Biochemist: Which surface does this minibinder cover on its target, a carboxyltransferase domain-containing protein from Corynebacterium?

The target sequence is: MLKVLETGPQATFQDLGRAGYSGLGVSPSGAFDRGAARRANRMLGNDENSAVIEILFGGFEVVAEKPVRIVFTGTDADVFVDKRCMRTNTVLDIQKGQTVRLEIGTGLRAYLGISGGFAVEPVLGSVATDTLSGIGPDPITSGTSLPTNAKNPTVELPRIKHLPTQFVPKSHEVLDIVLGPRQDWFAETAELFNQTFQISSDSDRIGVNLIASRPLQRAYDGELASEGAMRGALQIPPSGHPAAFGADHPITGGYPVIGVLTSESVDKMAQLSPGTIVTFRAANCTN

The 92-residue starting binder is: SEKENKKLKRHLRNMFLRYDKSLEETKEEAEELDIDELKELIEAYKKMIKKIKELMAAIKNISEEDKKKGNELIEKIKQAKKQAKEILKKKQ

Modelled complex:
């Protein structure tokens, strides 16, 4: 069991989401950086869909009330166990009474896994917190005790105790995108690929807002009939400044979608801080 | 603050994107759910309604259009919840 001392700006339980309920008005939600969430569980020998904690920035601090095995994935950051400086992407054995603090790192989000998983009751098959709709557990607060299934781990120490960081963001990043379904609503889709965009400070789990150097022009001015939304879909509002859907996206979009980011590029996008410069590159499939 | 109010308005308008066809014809999908899933769906709809009401109450100088759309969305979710309750009753 871990007791939360500090959460940082946002900490939520996540898994890989609650698929299959979009026809009922329920979006999948789930970890924004799925690759990082999967890695945390793989390094600990958990099922890949086991509950993790998604942490925005850092400043997340817990105290262990019993011996636990943990890992932080995603961002590349210092992890302090008491006064000892450890790192993310390293499996840590924490003794009763030790504190664990995640510092702000190179990426935007970290994923805390625990051996045996967190003991969180699912809602419609998932423990994910949907910050748009309010479905799922509430965001984690200071003073909360995190229930765990960490008694008697079924797997011995993992063979791989440390892995290199999956992705270290730079000031300029390339995101892969598959065009469509509404590329014909735009005067020149080449304008998506021949300019730069900047990640806006008002981005969150619902969506990542981008500021275009040259706002994209629509060929049509009508209202779009409802379309199914998906994570990584890049919508172009009348302003011409794109918005990419995140993990807590709505069920339908109100603006034409020029393309959909690949799953790898959605994972990258989850790590990009406001101010990062982005260019898009055409891809054949979103995986 | 003005920045916080803009974020709340954006959040509410993202909720509006849920009121189209996906909430109007939920009966067939709800009938495929088991008893436990239906109970969880009913609670999920309660949370969605609560979230919309909280957003509308927190927004300073909410427009009449947004207020109308918010109330319409609440009514759509209430109808979907009612249908889920009826289906649950039949399965029990």
């Amino acid at each position: 069991m871990l007791k939360v001392l500090e959460t940082g700006p946002q900490a939520t339980f996540q898994d890989l989401g609650r698929a299959g309920y979009s026809g009922l008005g329920v979006s999948p939600s789930g970890a924004f950086d799925r690759g990082a969430a999967r890695r945390a569980n793989r390094m600990l020998g958990n099922d890949e869909n086991s509950a993790v904690i998604e942490i925005l920035f850092g400043g997340f601090e817990v105290v262990a009330e019993k011996p636990v095995r943990i890992v932080f994935t995603g961002t590349d950051a210092d992890v302090f166990v008491d006064k000892r400086c450890m790192r993310t992407n390293t499996v840590l054995d924490i003794q009763k009474g030790q504190t664990v603090r995640l510092e702000i790192g190179t990426g935007l989000r970290a994923y805390l896994g625990i051996s045996g998983g967190f003991a969180v009751e699912p809602v419609l098959g998932s423990v994910a917190t949907d910050t748009l709709s309010g479905i799922g557990p509430d965001p984690i607060t200071s003073g909360t005790s995190l229930p765990t299934n960490a008694k008697n781990p079924t797997v011995e120490l993992p063979r791989i105790k440390h892995l290199p960081t999956q992705f270290v963001p730079k000031s300029h990043e390339v995101l892969d995108i598959v065009l469509g379904p509404r590329q014909d609503w735009f005067a020149e889709t080449a304008e998506l690929f021949n300019q730069t965009f900047q990640i806006s400070s008002d981005s969150d789990r619902i969506g990542v807002n981008l500021i275009a150097s040259r706002p994209l022009q629509r060929a049509y001015d009508g209202e779009l009939a409802s379309e199914g939304a998906m994570r990584g879909a890049l919508q172009i509002p009348p302003s011409g400044h794109p918005a990419a859907f995140g993990a807590d996206h709505p069920i339908t979009g109100g603006y034409p979608v020029i393309g959909v980011l690949t799953s790898e590029s959605v994972d990258k996008m989850a790590q990009l801080s406001p101010g990062t410069i982005v260019t898009f590159r055409a891809a054949n499939c979103t995986n | 603050s003005e920045k916080e109010n803009k974020k709340l308005k954006r959040h509410l308008r993202n909720m509006f994107l849920r009121y189209d066809k996906s909430l109007e014809e939920t009966k067939e999908e709800a009938e495929e759910l088991d008893i436990d899933e239906l109970k969880e769906l009913i609670e999920a709809y309660k949370k969605m309604i609560k979230k919309i009401k909280e957003l509308m109450a927190a927004i300073k100088n909410i427009s009449e259009e947004d207020k109308k759309k918010g109330n319409e969305l609440i009514e759509k979710i209430k109808q979907a919840k009612k249908q889920a309750k009826e289906i649950l009753k039949k399965k029990q």

Structural biologist: Mostly loops. The binder's first helix lies against target Leu132, Ile206 and Pro250, its second against Gly23 and Leu24, and its third against Leu24, Leu124 and Ile135. All structures and binding outcomes here are computed predictions, not measurements.

Biochemist: Each trial is compared with the best design so far, the baseline. What does Asp20→Thr do?

Structural biologist: Asp20, in the loop after the binder's first helix, only grazes target Ser226 and Thr252. Predicted affinity decreases sharply, and the model cannot place the binder reliably. Such faint contacts don't explain this, though branched threonine may distort the loop.

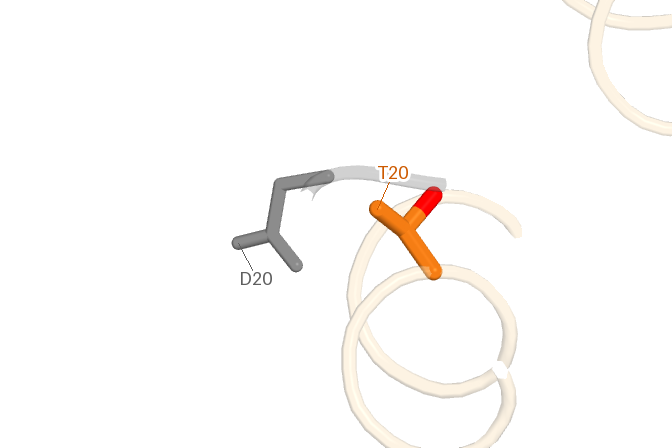
Asp20→Thr, with the old side chain gray and the new one orange; target residues, blue in close-ups, are too distant to appear here. These views use one predicted model apiece and draw its polar contacts as dashes; the text follows the consensus of the predictions, so the two can differ.

Biochemist: What about Met48→Gln?

Structural biologist: Met48, on the binder's third helix, rests against target Ile135. The swap is predicted to be harmful. Glutamine reaches target Ser133 as well as Ile135, but its polar amide is probably a poorer partner for isoleucine.

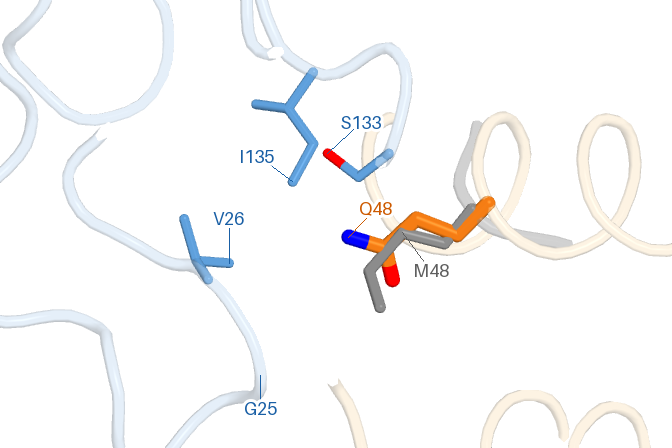
Met48→Gln beside target Gly25, Val26, Ser133 and Ile135.

Biochemist: And Leu33→Met?

Structural biologist: Leu33, in the loop after the binder's second helix, touches target Leu24. Predicted affinity is lower with methionine. It keeps that contact and adds target Tyr21, so leucine's compact shape may matter more than extra reach.

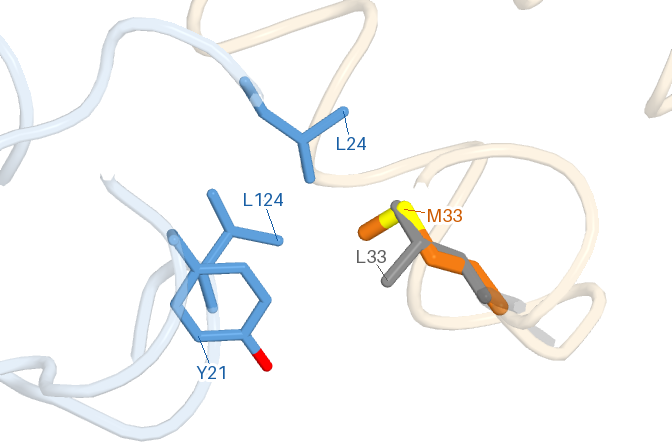
Leu33→Met with target Tyr21, Leu24 and Leu124.

Biochemist: How does Lys47→His fare?

Structural biologist: From the binder's third helix, Lys47 lies against target Gly134 and hydrogen-bonds to the backbone of Gly136. The variant is far less likely to bind, by the model, and has no dependable placement. Histidine, shorter and mostly uncharged, probably cannot reproduce that bond.

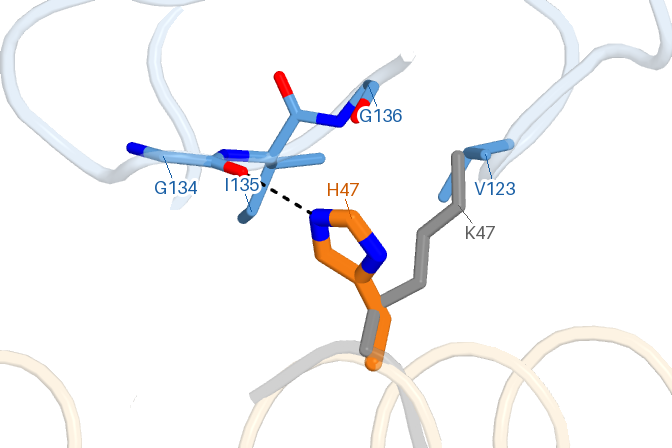
Lys47→His near target Val123, Gly134, Ile135 and Gly136.

Biochemist: What happens with Arg18→Gln?

Structural biologist: Arg18, just past the binder's first helix, forms a salt bridge with target Asp130, hydrogen-bonds to Ser27 and touches Leu132 and Ile251. Predicted affinity increases, making this the baseline. Glutamine gives up the salt bridge but keeps the other partners, adding a hydrogen bond to target Gly25's backbone and contact with Pro250. A compact amide may fit these loops better. Meanwhile, binder Arg10 shifts its salt bridge from target Asp204 to Asp202.

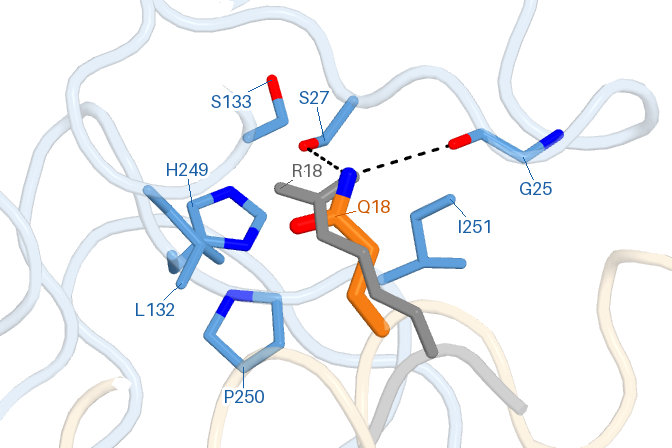
Arg18→Gln among target Gly25, Ser27, Leu132, Pro250 and Ile251.

Biochemist: With Gln18 in place, what does Asp20→Asn do?

Structural biologist: Binder Asp20 now hydrogen-bonds to target Ser226. The swap is predicted to be harmless, though no better, so aspartate stays. Asparagine bonds to both target Ser226 and Thr252. Considering threonine's result on the earlier baseline, shape seems more important here than charge.

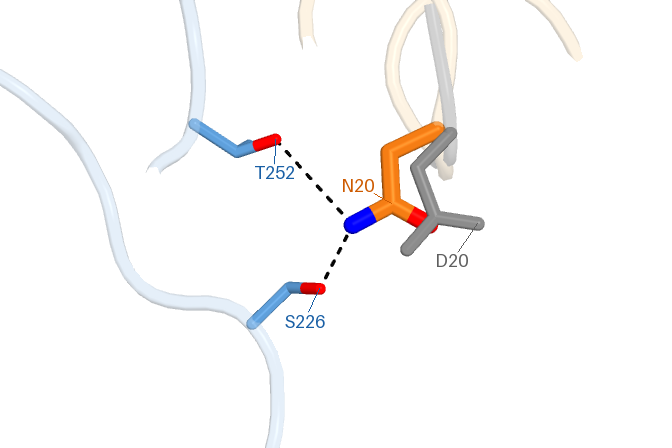
Asp20→Asn beside target Ser226 and Thr252.

Biochemist: And Leu41→Gln?

Structural biologist: Leu41, on the binder's third helix, nestles against target Leu24 and Leu124. Glutamine is predicted to impair binding severely. No convincing complex emerges, plausibly because an amide between two leucines sheds water without finding hydrogen-bond partners.

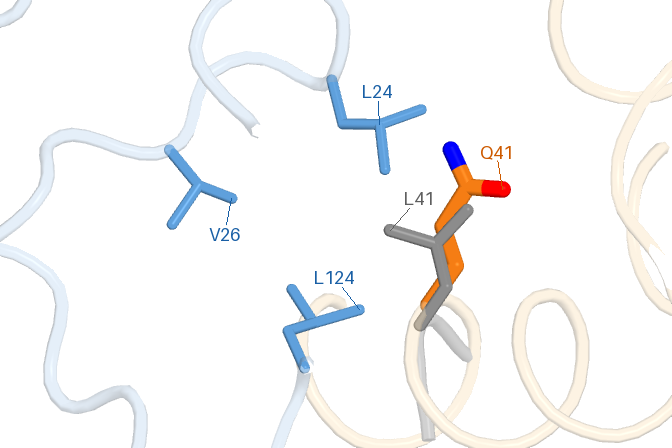
Leu41→Gln with target Leu24, Val26 and Leu124.

Biochemist: What about His11→Gln, on the first helix?

Structural biologist: His11 hydrogen-bonds to the backbone of target Thr131 and Leu132, and leans on Leu132 and Ile206. Predicted affinity is about the same, and histidine stays. Glutamine only brushes the target, but binder Arg10 regains its salt bridge to target Asp204 and binder Asn14 meets target Leu132 again, which may compensate.

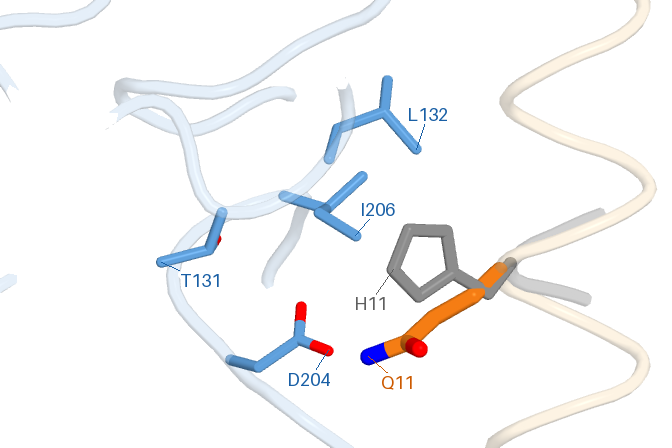
His11→Gln near target Thr131, Leu132, Asp204 and Ile206.

Biochemist: How does Glu29→Gln compare?

Structural biologist: Glu29, on the binder's second helix, sits against target Gly23 and Leu24. Predicted affinity holds steady, so the baseline stands. Glutamine makes the same contacts, suggesting that the charge contributes little.

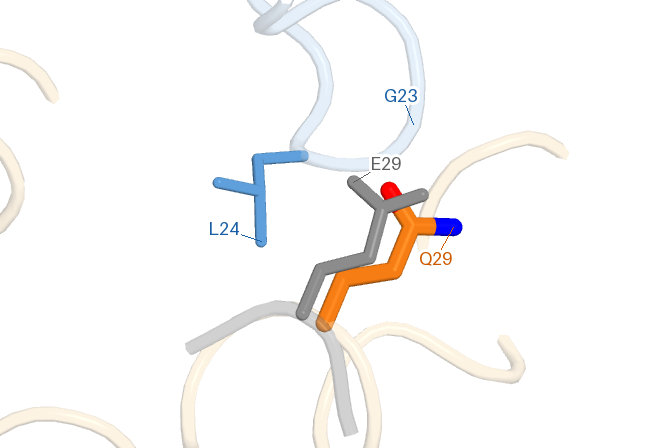
Glu29→Gln beside target Gly23 and Leu24.

Biochemist: And Lys7→Gln?

Structural biologist: Lys7, on the binder's first helix, touches target Asp204. Predicted affinity is far lower. The binder docks differently, with Gln7 against target Val123, Ile135 and Gly136, hydrogen-bonding to that glycine's backbone. A positive charge near target Asp204 may help set the orientation, although the rearrangement makes a local explanation uncertain.

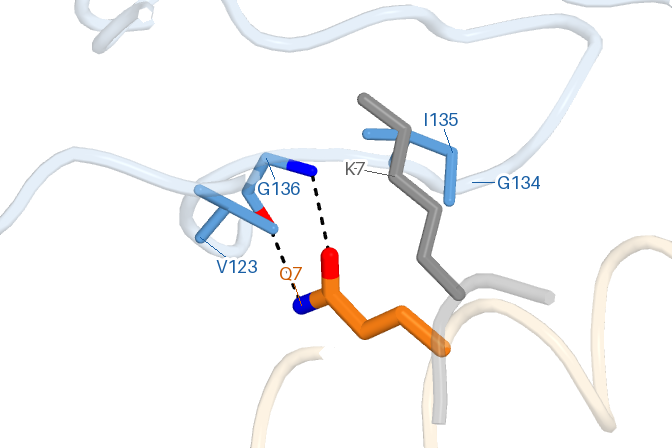
Lys7→Gln with target Val123, Gly134, Ile135 and Gly136.

Biochemist: What does Lys47→His do on the baseline carrying Gln18?

Structural biologist: Here binder Lys47 has a salt bridge to target Asp138, besides its contacts with Gly134 and Gly136. The swap is again predicted to be very harmful, leaving the binder's position unresolved. Both lysine's length and its charge probably suit this target loop.

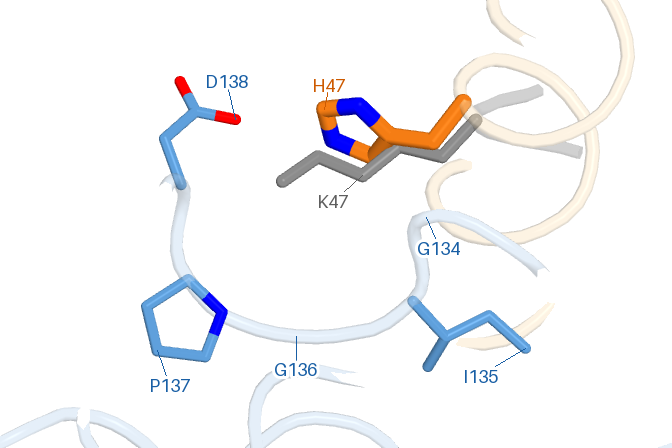
Lys47→His alongside target Gly134, Ile135, Gly136, Pro137 and Asp138.

Biochemist: What about Leu33→Trp?

Structural biologist: Binder Leu33 still rests on target Leu24. Predicted affinity decreases greatly. Tryptophan touches target Tyr21, Leu24 and Leu124, but binder Glu37 loses its hydrogen bond to Tyr21, and binder Glu40 its contact with target Val123. As with methionine, a longer side chain seems to disturb the fit despite touching more.

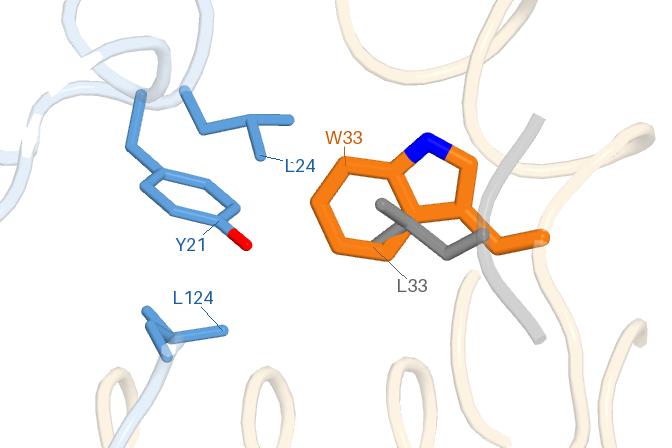
Leu33→Trp near target Tyr21, Leu24 and Leu124.

Biochemist: And Tyr19→Phe?

Structural biologist: Tyr19, in the loop after the binder's first helix, contacts target Gly25. Removing its hydroxyl is predicted to improve binding, and the swap joins the baseline. Phenylalanine touches target Leu24 as well as Gly25. Binder Leu17 and Asp20 settle against target Thr252, and binder Lys21 against target Gly23, while binder Gln18 loses packing with target Pro250 and Ile251. The benefit may come from the whole loop resettling.

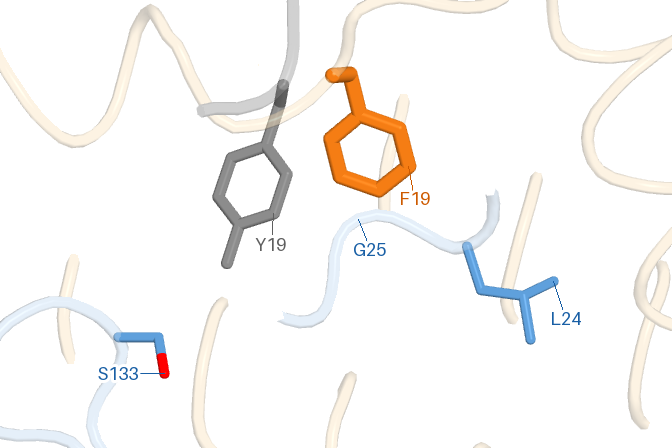
Tyr19→Phe with target Leu24, Gly25 and Ser133.

Biochemist: What does Phe19→Asp do at that same position?

Structural biologist: It removes the ring lying against target Leu24 and Gly25. Predicted affinity is essentially unchanged, and phenylalanine stays. Aspartate makes no lasting target contact, while binder Asp20 gains one with target Ile251. Ring packing alone therefore cannot readily explain phenylalanine's advantage; perhaps tyrosine's hydroxyl is simply awkward here.

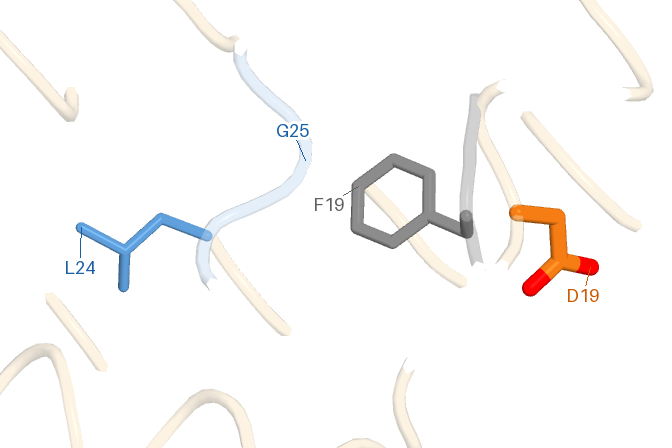
Phe19→Asp beside target Leu24 and Gly25.

Biochemist: How about Glu29→Tyr?

Structural biologist: Binder Glu29 still meets target Gly23 and Leu24. The variant is about as likely to bind, by the model, so glutamate stays. Tyrosine keeps both contacts, though binder Tyr45 loses its packing against target Leu24. Position 29 appears to accept quite different side chains.

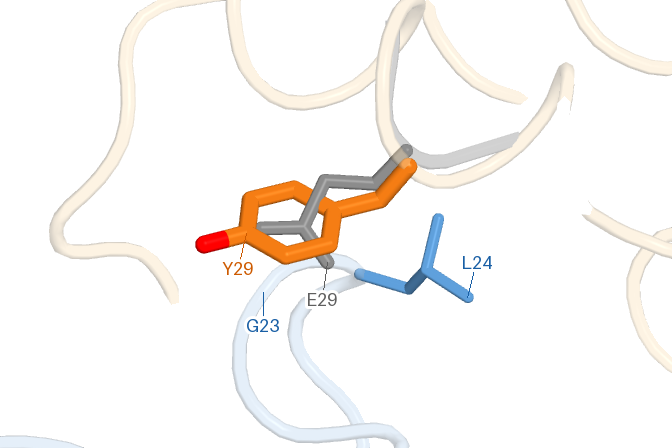
Glu29→Tyr near target Gly23 and Leu24.

Biochemist: Which design comes out best overall?

Structural biologist: The one carrying Arg18→Gln + Tyr19→Phe. Its predicted affinity is much higher than the starting binder's, and its interface is modelled with confidence.

Its sequence is: SEKENKKLKRHLRNMFLQFDKSLEETKEEAEELDIDELKELIEAYKKMIKKIKELMAAIKNISEEDKKKGNELIEKIKQAKKQAKEILKKKQ

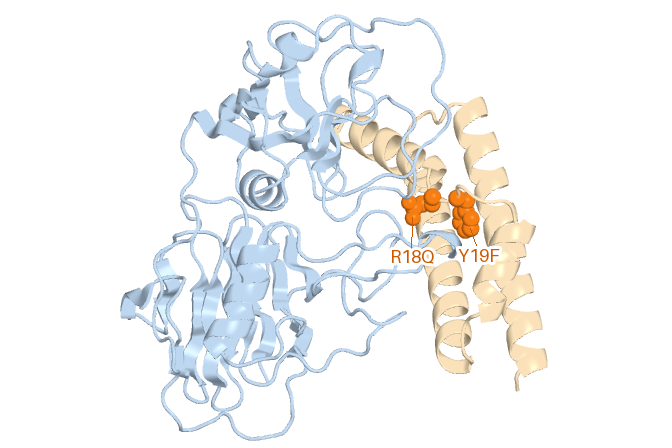
The whole final complex, with the target pale blue, the binder pale orange, and binder Gln18 and Phe19 as orange spheres.

Biochemist: So what does this target want from a binder?

Structural biologist: The predictions favor well-fitting hydrophobic side chains on its nonpolar patches: binder Leu41 between target Leu24 and Leu124, binder Leu33 on target Leu24, and binder Met48 on target Ile135. They also favor lysines at binder positions 7 and 47, near target Asp204 and Asp138 respectively.

In the binder's loop, they prefer glutamine to arginine at 18, where it hydrogen-bonds to target Ser27 and nearby backbone. Phenylalanine outdoes tyrosine at 19, though aspartate serves about as well, and 20 accepts aspartate or asparagine. Binder positions 11 and 29 tolerate the swaps tried.

The predictions argue against glutamine at binder positions 7, 41 and 48, histidine at 47, threonine at 20, and methionine or tryptophan at 33, even where the new side chain touches more of the target.